Substitutions in a nanobody against an ASCH domain protein

This site on an ASCH domain-containing protein from Negativicutes poses a mixed chemical problem. Its strands and loops put hydrophobic side chains beside serines, acidic residues and exposed backbone, so a binder has to cover greasy surface while compensating the polar groups it takes out of water. The structures and binding outcomes here are all in silico predictions, not measurements.

The target sequence is MMSLNFQAPKHEKLLMARKKNCTVRLGDVRKQYPESSIVWITTGKKYDVKKRLYTAFIDKVRVKKFSELTSADLGHQNPEIDTIEGLRLDFEEIYKRRITLDDIVTVIYFSEVL

The starting nanobody is DVQLVESGGGLVNPGGSLRLSCAASGRTFSIFLYGWFRQAPGKEREFVVAIISNGRTFDAVSLEGRFTISRDNAKNTVYLQINSLRPEDTAVYYCASVSKLGPLNLKRTDDYDYWGQGTLVTVSS

Backbone model:
């Protein structure tokens, strides 16, 4: 079953308020989240049972360098992180590795289906 | 089971308009999504538009808004309005449905549960 999962508890509040309609993922993950797909939006830690929040349509998927992230990408992914450097540091904590501005990311825009 | 029957195809002039119909029967109350696909000669079947149970629509960006899906719940019928017809719109047009809300790729034919037999649209060149 195809799902877009969010591990951090702060994302659940933003998702439930429908204030988060973008996610940035490390690497090229276009094959996992094709445009024009319907997926479950879920929350939960990697090895935990996931909670289904709602179904979403994958509106747009773009692969770019970390340095190419726009202010729109940042604001729609998390309005509390308004700089590329802030997100880069957040990614280093999430992925437990050095993240550079040349790293490839996938920007995924989504909207609630119903 | 769901049965889908398309109608309204035919020969049309470039620049004209055509409305196709897809009549649904059987377990129509369970249909979550209707989609229209088309298949030109020698080509693979391609996604055109879809409509879900709440009336939201999704269309292929490459078709430039010329294709509009609508629904008449009283008649269990879905329509495809095709405007500004071009010779490249010549194809067999298929109606398809998905019965359950869940993950699917709108463009992937294997993700659809039921299909009609198709209706031929020919745009003169």
């Amino acid at each position: 079953m195809m799902s877009l999962n969010f591990q951090a508890p702060k994302h659940e509040k933003l998702l439930m308020a429908r204030k988060k309609n973008c996610t940035v993922r490390l690497g090229d993950v276009r094959k996992q989240y094709p445009e024009s797909s319907i997926v479950w939006i879920t929350t939960g830690k990697k090895y935990d049972v996931k909670k289904r929040l709602y179904t979403a349509f994958i509106d747009k998927v773009r692969v770019k360098k970390f340095s190419e992230l726009t202010s729109a990408d940042l604001g729609h992914q998390n309005p509390e992180i308004d700089t590329i450097e802030g997100l880069r540091l957040d990614f280093e904590e999430i992925y437990k590795r050095r993240i550079t501005l040349d790293d490839i990311v996938t920007v995924i825009y989504f909207s609630e289906v119903l | 089971d769901v049965q889908l029957v398309e109608s309204g195809g035919g020969l049309v002039n470039p620049g004209g308009s055509l409305r196709l119909s897809c009549a649904a029967s059987g377990r129509t109350f369970s249909i979550f999504l209707y989609g229209w696909f088309r298949q030109a000669p020698g080509k693979e079947r391609e996604f055109v538009v879809a409509i879900i149970s709440n009336g939201r629509t999704f269309d292929a960006v490459s078709l430039e808004g010329r294709f509009t899906i609508s629904r008449d719940n009283a008649k269990n019928t879905v329509y495809l309005q095709i405007n500004s017809l071009r010779p490249e719109d010549t194809a067999v047009y298929y109606c398809a449905s998905v019965s359950k809300l869940g993950p699917l790729n709108l463009k992937r034919t294997d993700d659809y549960d039921y299909w009609g037999q198709g209706t031929l649209v020919t745009v003169s060149s």

Numbering is sequential along each chain, with no antibody scheme. In the starting model, the binder's CDR3 pairs its backbone with target S36 and I38, CDR1 touches target L114, and CDR2 reaches target F57 and the C-terminal residues. Binder R56, in CDR2, forms a salt bridge with target D59 and hydrogen bonds to S111 and the backbone of E112. Each mutant is compared with its parent, the best design so far.

Here is the prediction for P to R at position 103: binding is sharply down. This CDR3 proline rests against target M1, M2 and W40, whereas the mutant cannot be placed reliably. A long, charged side chain probably makes a poor replacement for a compact ring among nonpolar neighbours.

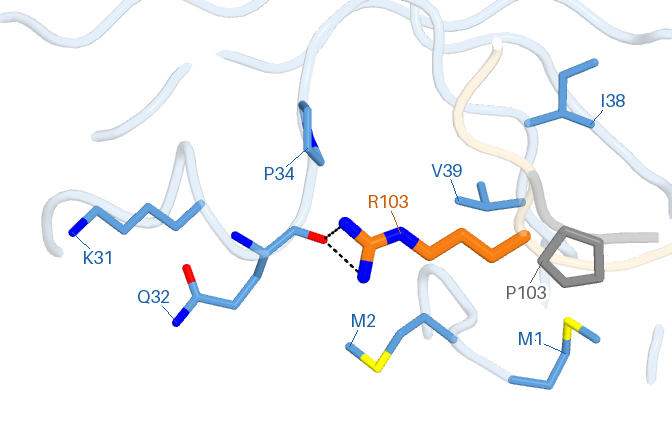
P to R at position 103, with the old side chain gray, the new one orange, and target residues including M1, M2 and I38 blue. Throughout, dashed lines are the polar contacts of just the one model drawn; the text counts only contacts that most of the models share.

The predicted affinity of the mutant with P to L at position 103 comes out far behind the parent's. Its pose is also uncertain. Leucine keeps the position hydrophobic, which suggests that proline's shape, or its restraint on the loop backbone, matters too.

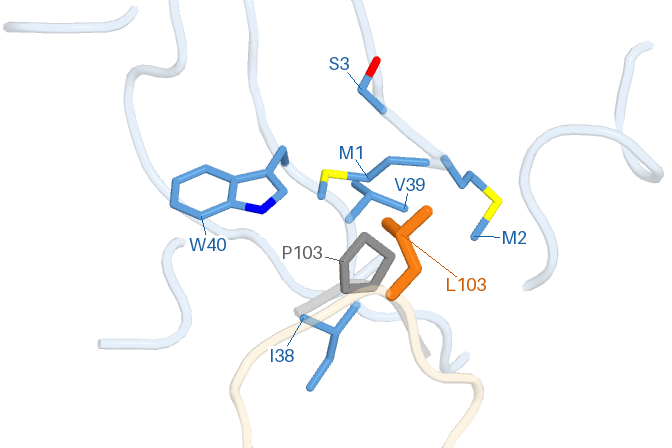
P to L at position 103, near target M1, M2 and W40.

As long as it carries N to D at position 54, the binder is expected to fall well short of the parent. In CDR2, N54 hydrogen bonds to the backbone of target V113 and leans on L114. The mutant has no dependable pose, but aspartate lacks the amide's hydrogen bond donor and brings negative charge near target E112, and either could be costly.

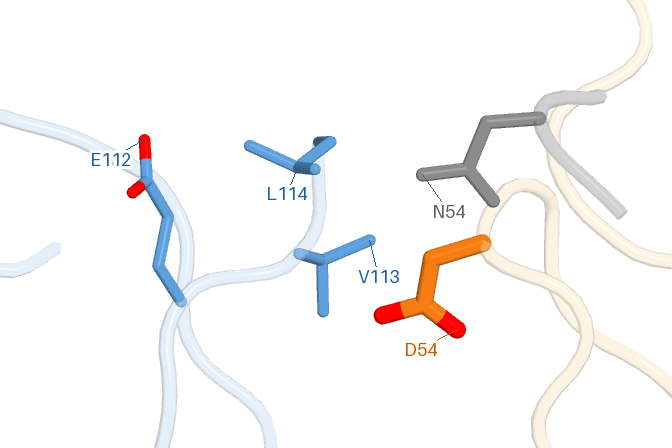
N to D at position 54, beside target E112, V113 and L114.

After L to A at position 106, the modelled interface is plausibly much less stable. This CDR3 leucine makes a backbone hydrogen bond with target S36 and lies against S36 and F57. The new contacts are uncertain. Alanine could form the same backbone bond, so lost side-chain packing is the likelier cause.

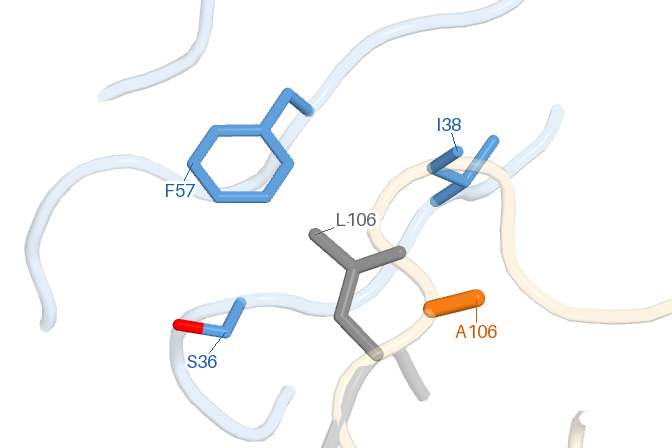
L to A at position 106, laid onto the parent's pose, with target S36, I38 and F57.

With L to P at position 104, the prediction is that the nanobody may well bind far less avidly. L104, in CDR3, touches target I38 and pairs with it backbone to backbone. No convincing pose emerges with proline, which has no backbone NH and restricts the loop's geometry, so it may disrupt that pairing.

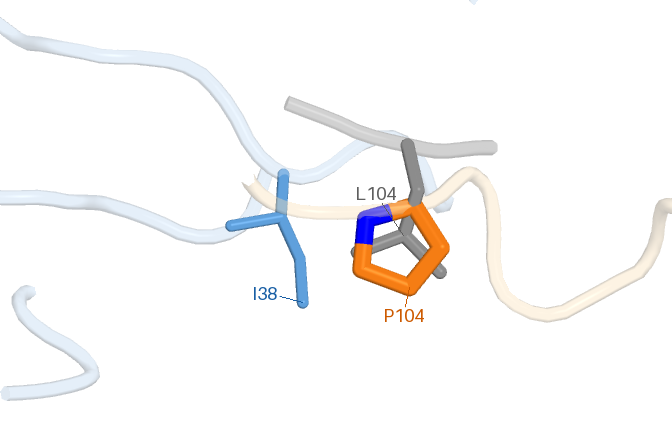
L to P at position 104, next to target I38.

For L to I at position 104, the computed call is that binding is down. Whether the contacts with target I38 survive is unclear, since the mutant's placement is unreliable. Isoleucine matches leucine in size, so branching closer to the backbone may be what hurts.

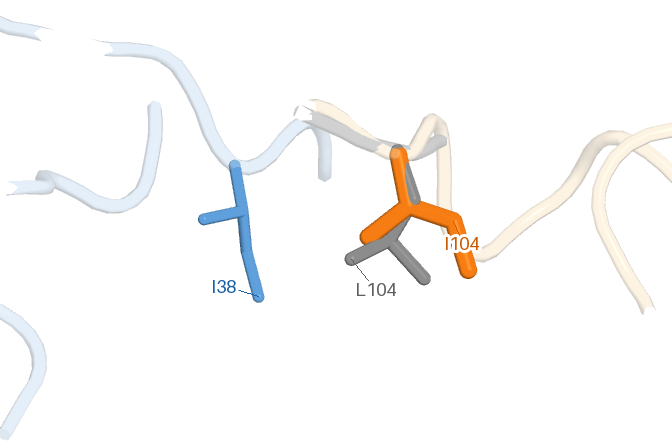
L to I at position 104, next to target I38.

Set against the parent, L to V at position 106 comes out far behind in predicted affinity. There is no trustworthy pose to inspect, but valine is shorter and branches earlier, and it may fail to cover target F57 as leucine does.

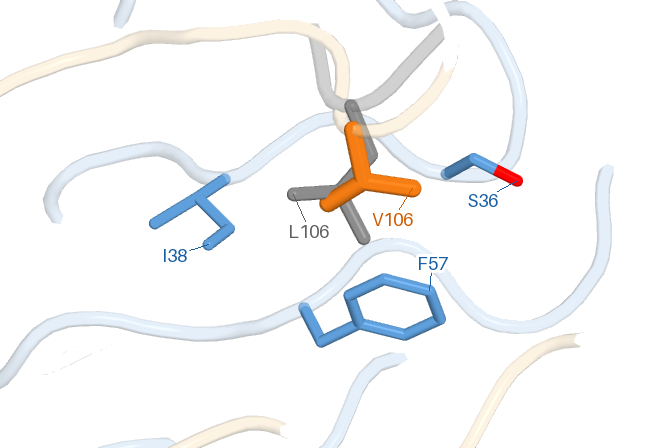
L to V at position 106, with target S36, I38 and F57.

With L to Y at position 106 included, the binder is predicted to underperform the parent by a wide margin. The complex is again poorly defined. A bulky phenol may not fit where leucine meets target S36 and F57. Together with alanine and valine, this suggests a narrow preference for size and shape.

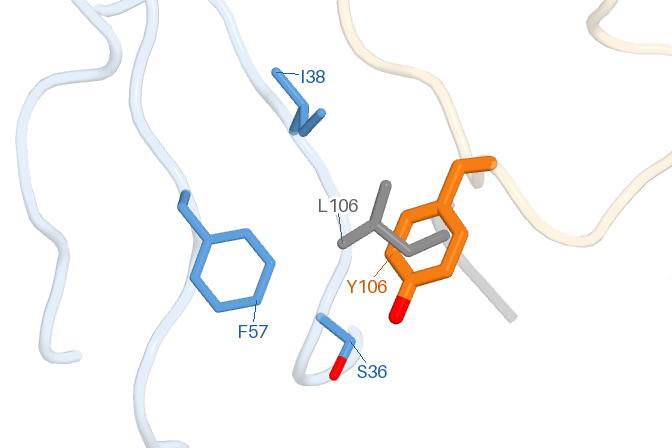
L to Y at position 106, with target S36, I38 and F57.

The computed interface after F to W at position 32 is plausibly less stable. This CDR1 phenylalanine sits against target L114, while tryptophan's contacts cannot be assigned with confidence. The larger ring may be hard to accommodate beside the target's C-terminal loop.

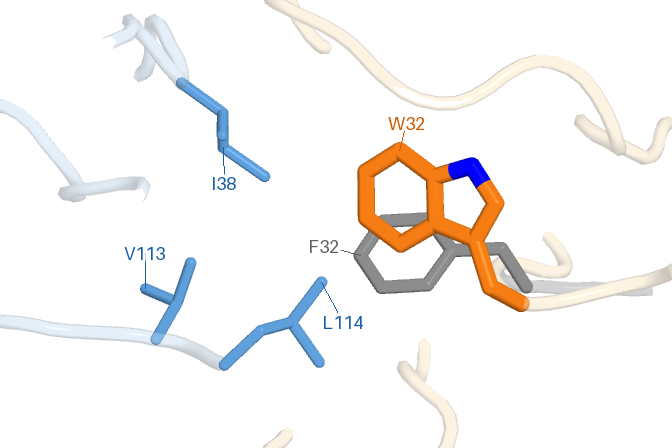
F to W at position 32, near target I38, V113 and L114.

With N to D at position 105, the modelled binder may well hold the target less tightly. N105, in CDR3, only grazes target P34 through S37, and the mutant has no settled pose, so contacts explain little. Repulsion from target E35 is one possibility.

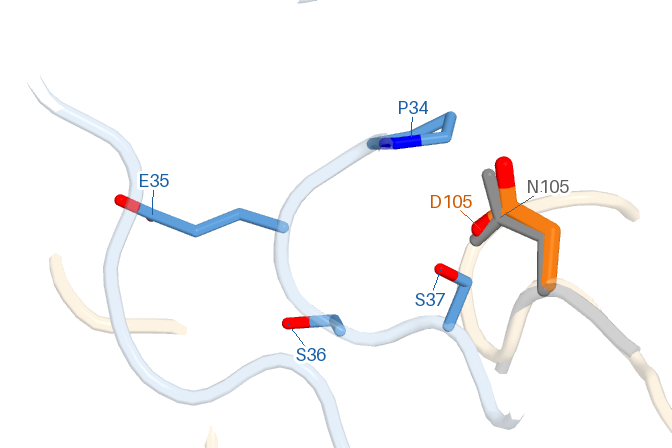
N to D at position 105, alongside target P34, E35, S36 and S37.

The call for N to S at position 105 is that predicted binding is down. This mutant also lacks a reliable placement. Serine is neutral, so charge cannot explain both losses here. Asparagine's reach toward target P34 through S37, or its influence on the loop, may count for more than its light contact implies.

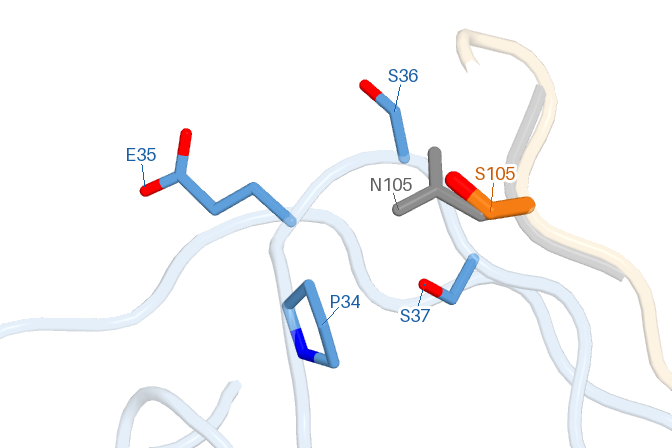
N to S at position 105, alongside target P34, E35, S36 and S37.

The computed affinity with L to M at position 104 comes out ahead of the parent's. Methionine keeps both the backbone hydrogen bond and the packing with target I38, so the gain has no obvious new contact at this position behind it. Its flexible, unbranched chain may simply fit I38 better. This mutant becomes the parent, and in its model binder F32 rests on target V113.

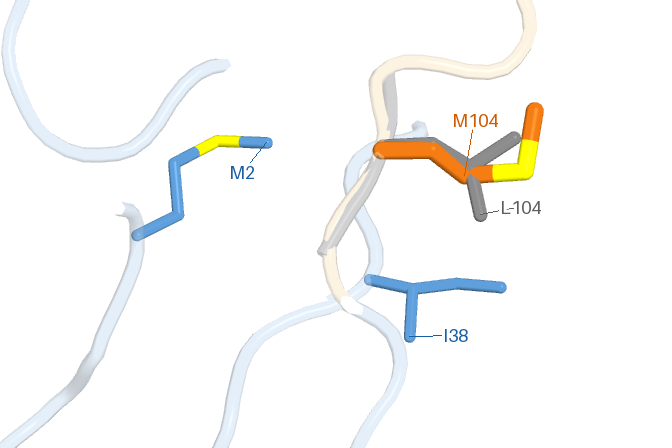
L to M at position 104, with target M2 and I38.

As long as M to T at position 104 is included, the binder is expected to underperform the new parent. Threonine retains the backbone bond with target I38 but loses the packing, while binder F32 shifts from target V113 to L114. Backbone pairing alone seems insufficient, and threonine shares the early branching of isoleucine.

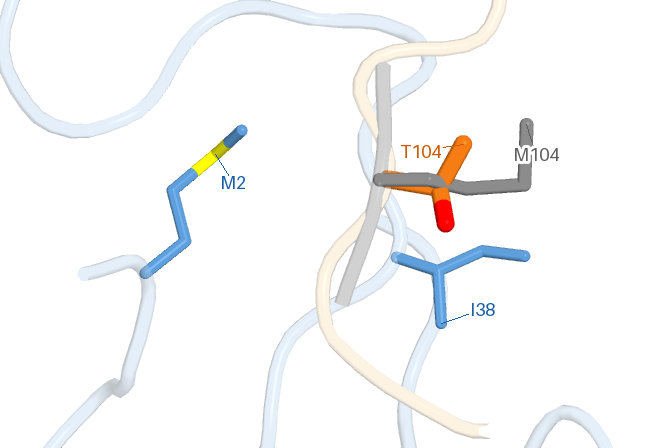
M to T at position 104, with target M2 and I38.

After I to M at position 52, the predicted interface is plausibly less stable. Both residues contact target V113 from CDR2, so the contacts do not explain the difference. The stiffer isoleucine may give up less freedom on binding.

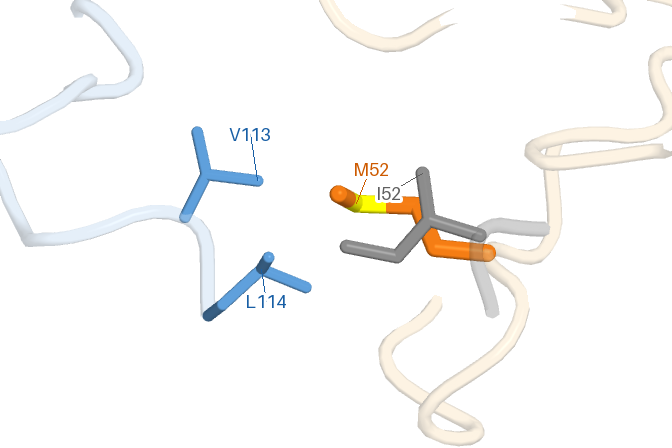
I to M at position 52, near target V113 and L114.

With L to R at position 101, the nanobody may well bind less avidly, according to the model. In the parent, this CDR3 leucine covers target T55, V113 and L114. Arginine trades that packing for hydrogen bonds to the backbone of V113 and L114. Binder L106 gains contact with target I38, but binder I52 loses its packing on target V113 and binder N54 its hydrogen bond there. The new polar bonds apparently do not repay these losses.

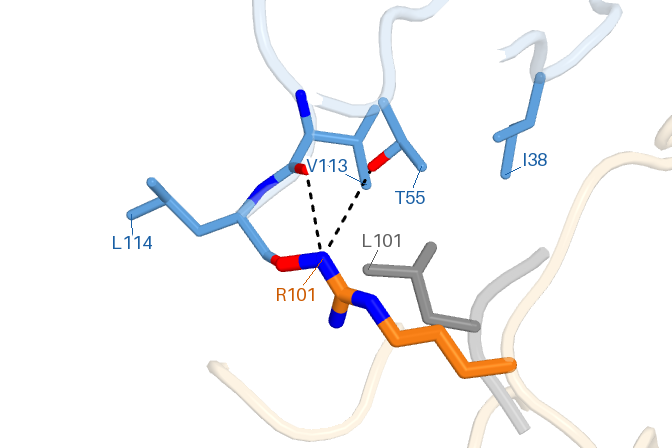
L to R at position 101, among target I38, T55, V113 and L114.

Here is the prediction for F to W at position 58: binding is up. Both rings lie against target F57 from CDR2, and the broader indole may cover it better. Elsewhere, binder N105 now presses against target S36 and S37, while binder N54 gives up its contacts with target V113 and L114, so the benefit may partly reflect a shift across the interface. The substitution joins M104 in the parent.

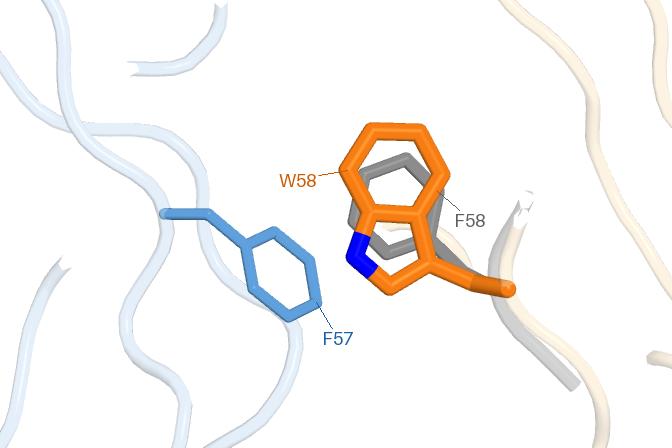
F to W at position 58, next to target F57.

Against that parent, L to V at position 101 comes out behind in predicted affinity. Valine only brushes target T55 and L114, where leucine makes firm contact. Binder F32 gains contact with target I38, and binder N54 recovers its contacts with target V113 and L114, but this seemingly does not offset the shorter reach.

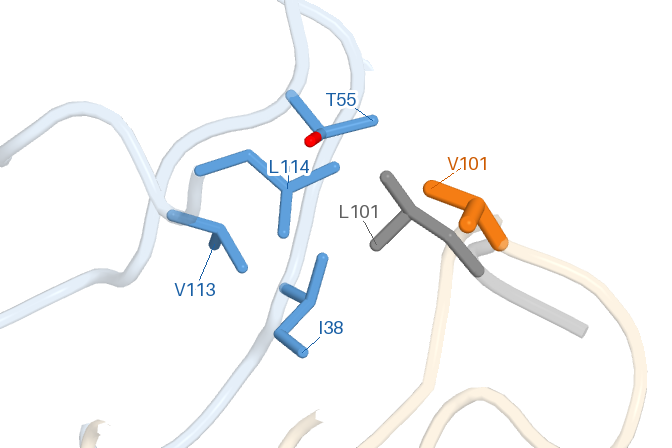
L to V at position 101, among target I38, T55, V113 and L114.

The best design overall carries L to M at position 104 and F to W at position 58. It is predicted to bind far better than the starting nanobody, with moderate confidence in the modelled interface.

Its sequence is DVQLVESGGGLVNPGGSLRLSCAASGRTFSIFLYGWFRQAPGKEREFVVAIISNGRTWDAVSLEGRFTISRDNAKNTVYLQINSLRPEDTAVYYCASVSKLGPMNLKRTDDYDYWGQGTLVTVSS

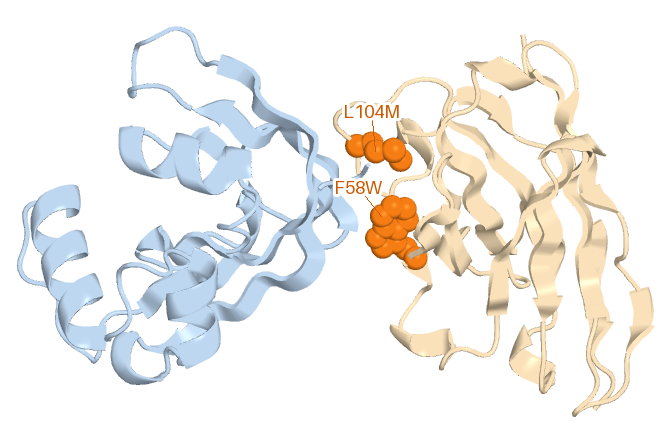
The final complex, with the target pale blue, the binder pale orange and the side chains that differ from the start as orange spheres.

The predictions favor a CDR3 that pairs its backbone with target S36 and I38 and surrounds those bonds with well-fitted nonpolar side chains. That means binder L101 against target T55 and L114, P103 against target M2 and W40, M104 against target I38, and L106 against target F57. They also favor asparagine at binder position 105, which in the final model hydrogen bonds to target S37 and the backbone of E35.

Outside CDR3, they favor tryptophan at position 58 against target F57, with binder F32 and I52 on target V113. Binder R56 keeps its salt bridge and hydrogen bonds, though no mutant tests it. The substitutions to avoid, on these predictions, are arginine at 101 or 103, aspartate at 54 or 105, and proline or early branching at 104. Hydrophobicity alone is a poor guide: methionine is favored at 104 but not 52, tryptophan at 58 but not 32, and leucine over the shorter valine at both 101 and 106.